Interviewer: The target is TsaE, a tRNA threonylcarbamoyladenosine biosynthesis protein from Phycisphaerae: MTLQIISQSLAETLSLGRRIGELARPGQVMALNGPLGAGKTQLVRGIAAGAGVADVSLVSSPTYVLLNIYEKSQHIAAAKTVYHLDAYRIASADQFAAAGFEELIEQDGLVVLEWAARVPELLPADVLTITGEVTGPQSRDWLLTAQGEHSQQLLMQLMSA

The starting design is an 83-residue minibinder: MFRAEIVPLRDGRVSVWFINERGQVVLMFGYPIRLSEEERERLAEEALEIFLKYKDYPDEEIQKRMDELVERWKEARRRLGLP

A model of the two together, with the target as the first chain:
Amino acid sequence: MTLQIISQSLAETLSLGRRIGELARPGQVMALNGPLGAGKTQLVRGIAAGAGVADVSLVSSPTYVLLNIYEKSQHIAAAKTVYHLDAYRIASADQFAAAGFEELIEQDGLVVLEWAARVPELLPADVLTITGEVTGPQSRDWLLTAQGEHSQQLLMQLMSA
Amino acid sequence: MFRAEIVPLRDGRVSVWFINERGQVVLMFGYPIRLSEEERERLAEEALEIFLKYKDYPDEEIQKRMDELVERWKEARRRLGLP
Repeated sequence: MTLQIISQSLAETLSLGRRIGELARPGQVMALNGPLGAGKTQLVRGIAAGAGVADVSLVSSPTYVLLNIYEKSQHIAAAKTVYHLDAYRIASADQFAAAGFEELIEQDGLVVLEWAARVPELLPADVLTITGEVTGPQSRDWLLTAQGEHSQQLLMQLMSA
Repeated sequence: MFRAEIVPLRDGRVSVWFINERGQVVLMFGYPIRLSEEERERLAEEALEIFLKYKDYPDEEIQKRMDELVERWKEARRRLGLP
């Protein structure tokens, strides 16, 4: 299942992220692709806001680190923590899997994995793939492809809004 | 101001996290050892000492020393009749 969303501004990209974060269930894995400048960090900031992260100003690119954790608010009952990973920092897929990546998915949070094609063996069968393309100074195309029941349900909810 | 955190996993493992001064996780390992909260705090102190000593080496060197540390913990627990 695939959906294309055209964003004409930073505000529209943030709004798309917010809708995704609101709709995503705990355990949702998102594979985030696109070139430098596609707006990936802004989309994640939107996702964090929609998920109910306590301080969205902490959202930044995870380049040069393994994992950024954006903690859920303790004041929002349905809030979700966002785990933001850079797959290029995963030196050993086997050791990273042993460190409990699958449990992060199952506990209480959303996972955003940048550069996911680097470690395809770590992706679950149920995944939302989000690919950004620069189409102008302020415009971006976002292609959303859902695999698996929960990701497809999220995508259907986005289409019906 | 690096720190180490030992996170219990539901299947009787722990995840060892090394965290920089900005609160970002820079390295993590998993080990099959079940620890109480007090034991996790003590292991975190020993893990941090390893990380600080070897942080300028490849991650493989840190992993090697961590593997040796956890094996020493497992051996000590076996000698005391602990699981």

How does it sit?

Designer: Its third strand pairs with a target strand, Val25 making backbone hydrogen bonds to the target's Leu66 and Leu67. Binder Met28 rests against target Leu66, Phe96 and Ala99, while binder Leu9 and Arg10 meet the helix carrying target Glu103. All structures here are predicted, and each effect comes from comparing computed interfaces, not from measurement.

Interviewer: Each step alters the binder's best version so far, the parent sequence. What does Arg10Lys/Val25Ala/Met28Lys do?

Designer: It is predicted to diminish binding, and no reliable pose emerges. Lys28 would put a charge among hydrophobic target residues, a plausible cause, though three substitutions share the result.

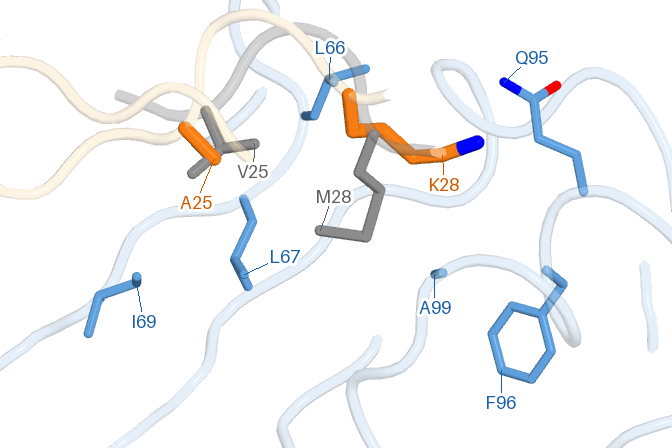
Val25Ala and Met28Lys near target Leu66, Leu67 and Phe96, with old side chains gray, new ones orange and target residues blue. Throughout, dashed lines are the polar contacts of just the one model drawn; the text follows the consensus of the predictions, so the two can differ.

Interviewer: And Val25Ala/Phe29Ala?

Designer: Predicted binding is essentially unchanged, so the parent stays. Ala25 keeps its backbone bond to target Leu67, while Ala29 gives up packing on target Gln95. The pose shifts, and new salt bridges to target Glu71 and Glu102 may compensate.

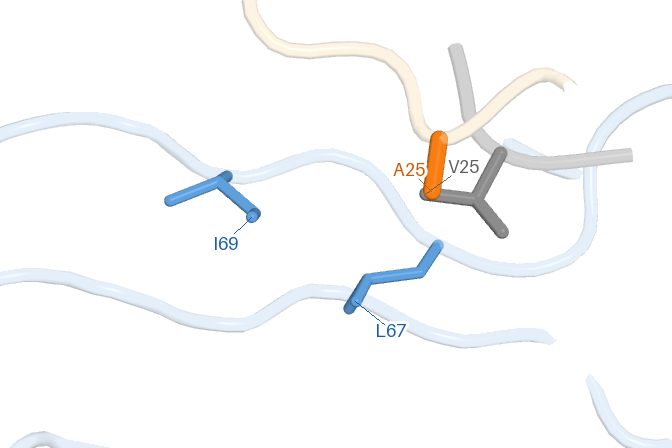
Val25Ala beside target Leu67 and Ile69.

Interviewer: What about Arg10Met/Ser15Ala/Gln24Trp?

Designer: These are predicted to diminish binding, leaving the placement uncertain. They remove side chains that bond to the target's Glu106, Ala99 backbone and Asn68, respectively. Any of those polar losses could matter.

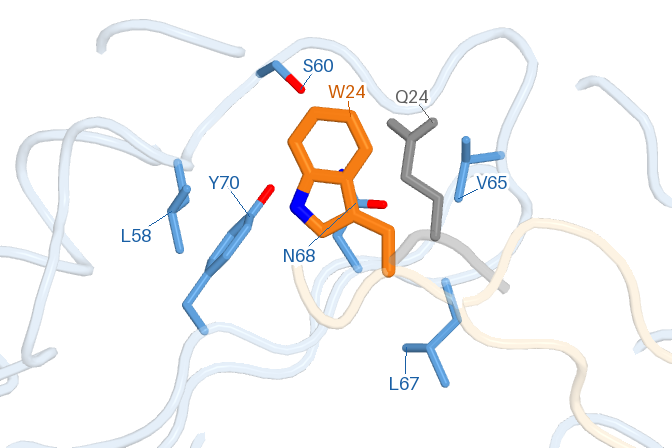
Gln24Trp near target Val65, Leu67 and Asn68.

Interviewer: How does Pro8Val/Leu27Phe/Gln63Tyr fare?

Designer: It is predicted to boost binding and becomes the parent sequence. Tyr63, on the binder's second helix, lies against target Gln95, which Gln63 only grazed. Val8 has no steady contact, and Phe27 just brushes target Leu66. The tyrosine's broad ring may help, as may valine's preference for strands.

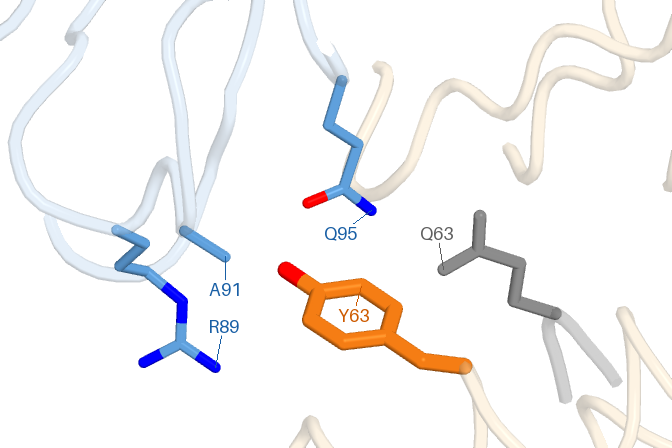
Gln63Tyr with target Arg89, Ala91 and Gln95.

Interviewer: Then Leu9Gln/Val25Met/Phe27Ile?

Designer: The prediction is sharply diminished binding, without a dependable pose. Leu9 lay against target Gly100 and Glu103, where polar glutamine may fit poorly, and the longer Met25 could disturb the strand pairing.

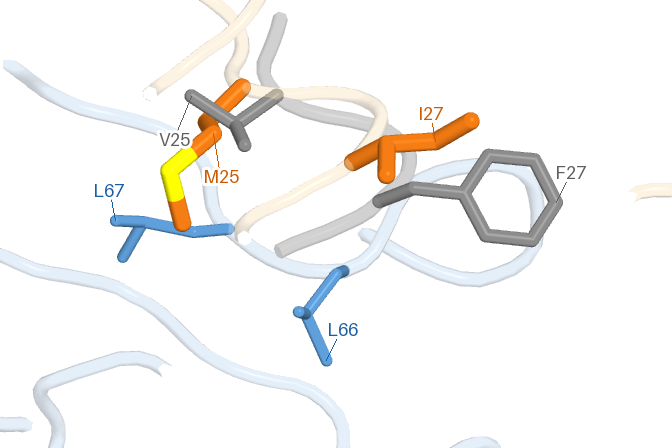
Val25Met and Phe27Ile beside target Leu66 and Leu67.

Interviewer: What happens with Arg13Tyr/Gln24Asn/Phe29Tyr?

Designer: Predicted binding diminishes greatly, and the complex is unresolved. Tyrosine may not reproduce Arg13's hydrogen bond to the target's Ala98 backbone, and Asn24 may be too short to reach target Asn68.

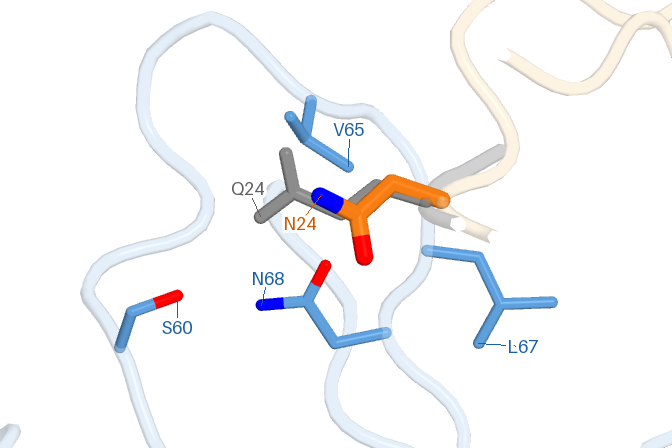
Gln24Asn near target Val65 and Asn68.

Interviewer: And Arg10Gln/Arg13Gln?

Designer: This pair is predicted to diminish binding, again with no trustworthy pose. Two positive charges disappear near the target's Glu103 and Glu106, which suggests that this acidic patch prefers basic partners.

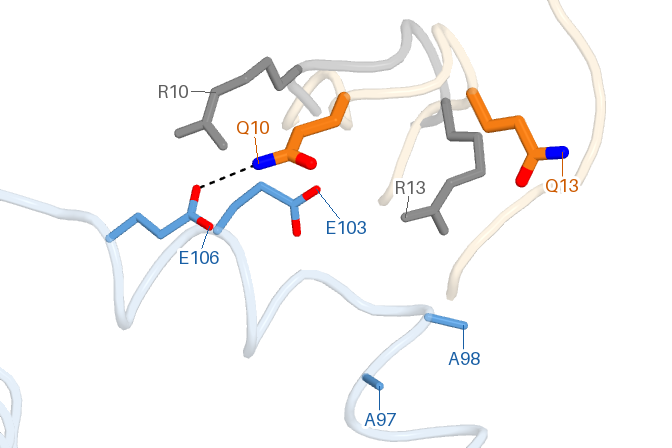
Arg10Gln and Arg13Gln with target Ala98, Glu103 and Glu106.

Interviewer: What of Leu9Glu/Phe27Leu/Asp59Gly?

Designer: They are predicted to diminish binding severely, and the binder finds no clear placement. Glu9 would bring negative charge beside target Glu103. Gly59 removes a salt bridge to target Arg89 and may loosen the binder's helix.

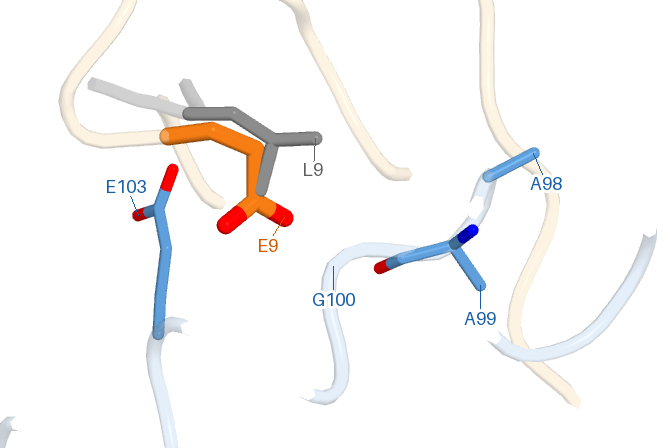
Leu9Glu, laid onto the earlier design's pose, near target Gly100 and Glu103.

Interviewer: How about Val7Lys/Arg10Lys?

Designer: This step is predicted to boost binding greatly, and both substitutions carry forward. Unlike Val7, Lys7 reaches target Leu104, presumably with its hydrocarbon stem, and binder Leu9 and Trp17 join it there. Lys10 keeps the backbone bond to target Glu103 but loses the Glu106 salt bridge. The added packing may outweigh that loss.

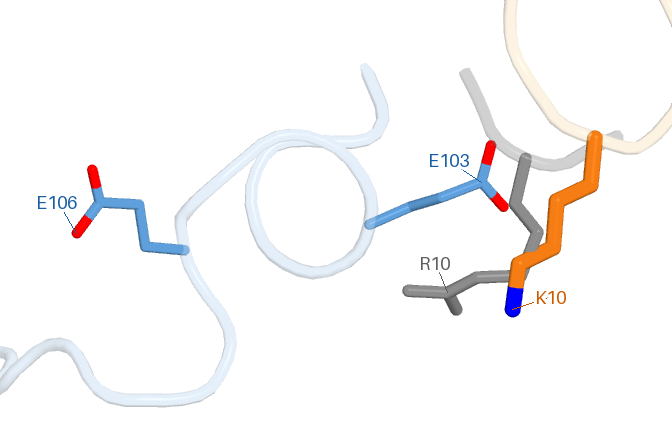
Arg10Lys with target Glu103 and Glu106.

Interviewer: And Val25Ala/Phe27Asn/Tyr63Glu?

Designer: Binding is predicted to diminish steeply. Ala25 preserves the strand pairing, but Glu63 loses the tyrosine's contact, by now with target Ala91. Asn27, like Phe27, hardly meets the target. Since Ala25 was tolerated earlier, the lost aromatic rings seem likelier causes.

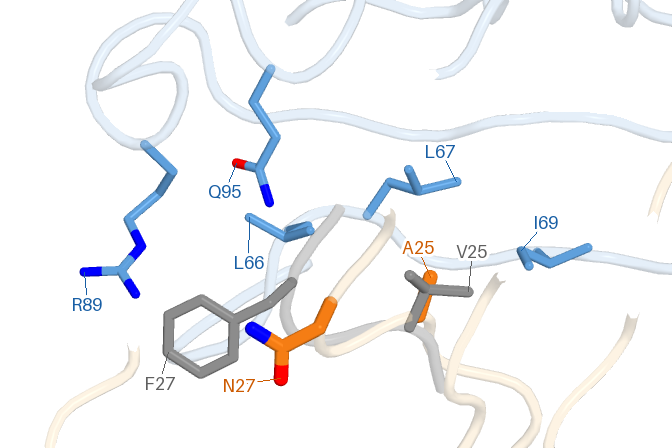
Val25Ala and Phe27Asn near target Leu66, Leu67 and Gln95.

Interviewer: What does Lys10Arg/Met28Ala do?

Designer: It is predicted to diminish binding. Arg10 regains the salt bridge to target Glu106, but Ala28 is too short to replace methionine's packing against target Leu66, Leu67, Phe96 and Phe101. Binder Lys7 and Leu9 also leave target Leu104. The bridge apparently cannot make up the difference.

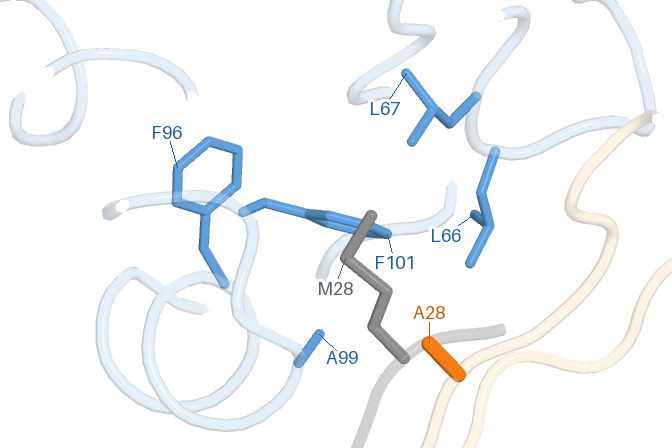
Met28Ala among target Leu66, Leu67, Phe96 and Phe101.

Interviewer: What about Ala4Val/Asp11Arg/Lys55Arg?

Designer: Together they are predicted to boost binding, giving a new parent sequence. None touches the target steadily, before or after, so direct contacts don't explain it. Binder Arg13 trades its bond to target Ala98 for a salt bridge to Glu103, perhaps helped by the charge reversal nearby.

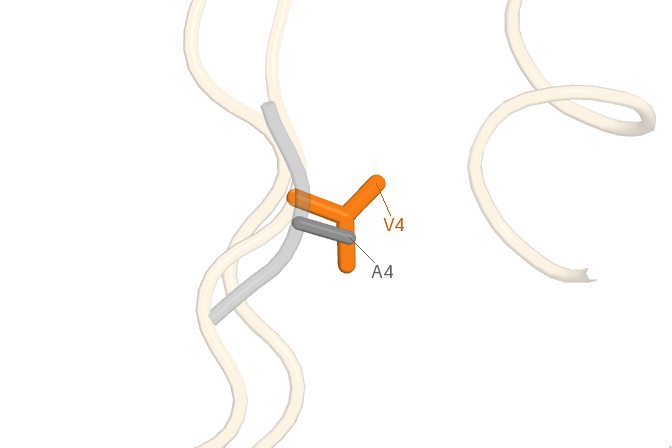
Ala4Val, with no target residue close enough to draw.

Interviewer: Then Lys10Arg/Asp59Leu?

Designer: Greatly diminished binding is predicted. Arg10 bridges to target Glu106 but loses the backbone bond to Glu103. Leu59 touches target Arg89 yet cannot pair with its charge, and binder Lys7 and Leu9 slip off target Leu104. Either substitution could be responsible.

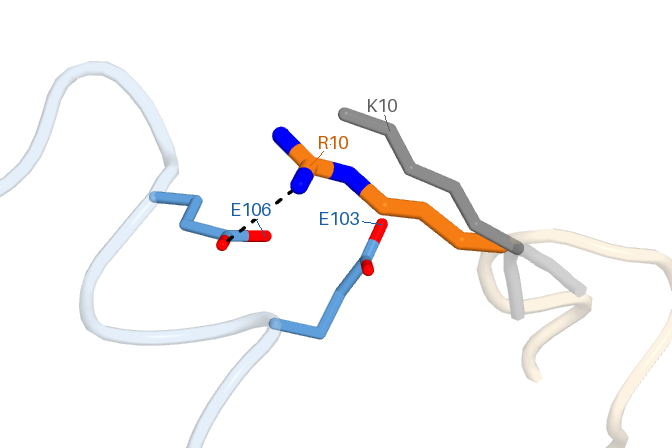
Lys10Arg near target Glu103 and Glu106, with the old binder laid onto the new pose.

Interviewer: How does Gln24Glu/Val26Glu fare?

Designer: It is predicted to diminish binding heavily. Glu24 loses the hydrogen bond to target Asn68, and Glu26 only skims target Val65, where valine sat snugly. Contacts with target Leu104 go too. This largely hydrophobic stretch seems ill suited to acids.

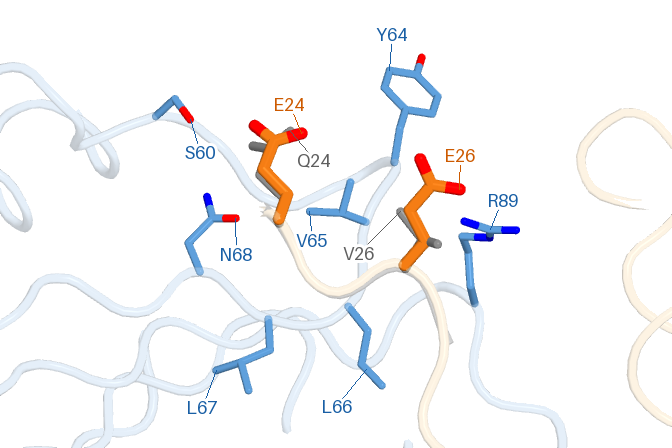
Gln24Glu and Val26Glu near target Val65, Asn68 and Arg89.

Interviewer: And Lys7Arg/Val26Ala/Gly30Phe?

Designer: Predicted binding diminishes drastically, with no settled pose. Gly30 lay close to target Ala98 and Ala99, where a ring may not fit. Ala26 also offers target Val65 less surface, and Arg7 may alter the contact with target Leu104.

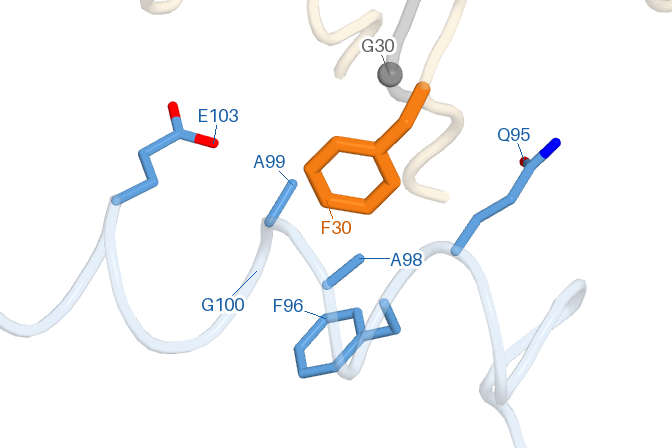
Gly30Phe near target Ala98, Ala99 and Gly100.

Interviewer: What happens with Arg13His/Gln24Leu/Phe27Tyr?

Designer: These are predicted to diminish binding substantially. His13 loses the salt bridge to target Glu103. Leu24 still rests on target Val65, but its side chain cannot hydrogen bond to Asn68. Tyr27's contacts remain faint, so the polar losses are the visible suspects.

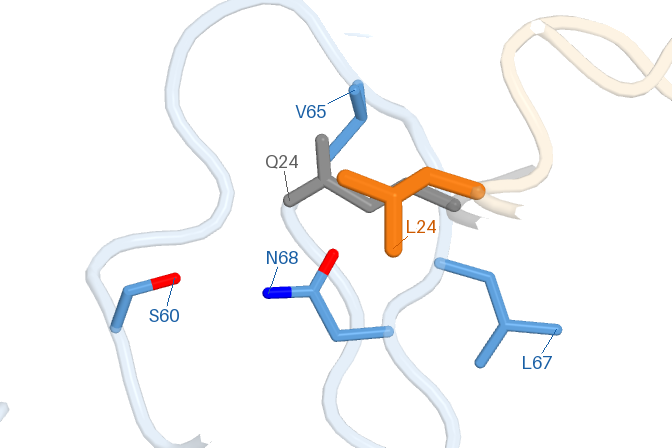
Gln24Leu beside target Val65 and Asn68.

Interviewer: Which design is best overall?

Designer: The one combining Pro8Val/Leu27Phe/Gln63Tyr, Val7Lys/Arg10Lys and Ala4Val/Asp11Arg/Lys55Arg. It has a confidently modelled interface and is predicted to bind far better than the start: MFRVEIKVLKRGRVSVWFINERGQVVFMFGYPIRLSEEERERLAEEALEIFLKYRDYPDEEIYKRMDELVERWKEARRRLGLP

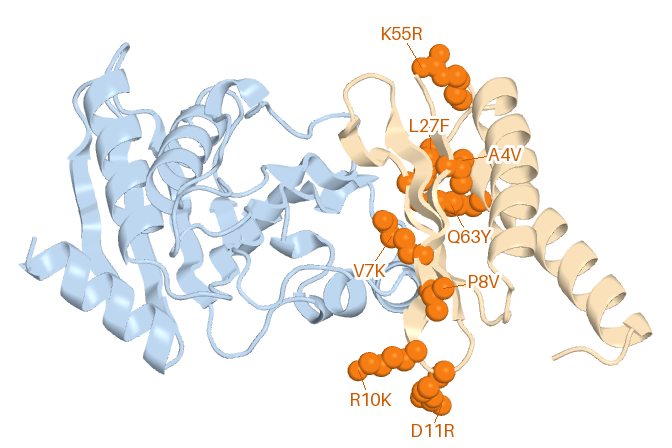
The final complex, with the target pale blue, the binder pale orange and side chains that differ from the start as orange spheres.

Interviewer: What does this target want from a binder?

Designer: The predictions favor a strand paired with target Leu66 and Leu67, with valine or alanine at binder position 25. Around it they favor hydrophobic packing: Val26 on target Val65, Met28 against Leu66, Leu67 and Phe101, Tyr63 on Ala91, and Leu9, Trp17 and the stem of Lys7 around Leu104.

They also favor matched polar partners: binder Gln24 for target Asn68, Asp59 for Arg89, and basic Lys10 and Arg13 near Glu103. Phe27 looks worth keeping despite its faint contact, possibly to support the binder's fold.

They disfavor acids at binder positions 9, 24, 26 and 63, a charged or tiny residue at 28, and bulk at 30. Because substitutions always came in groups, each individual preference remains an inference.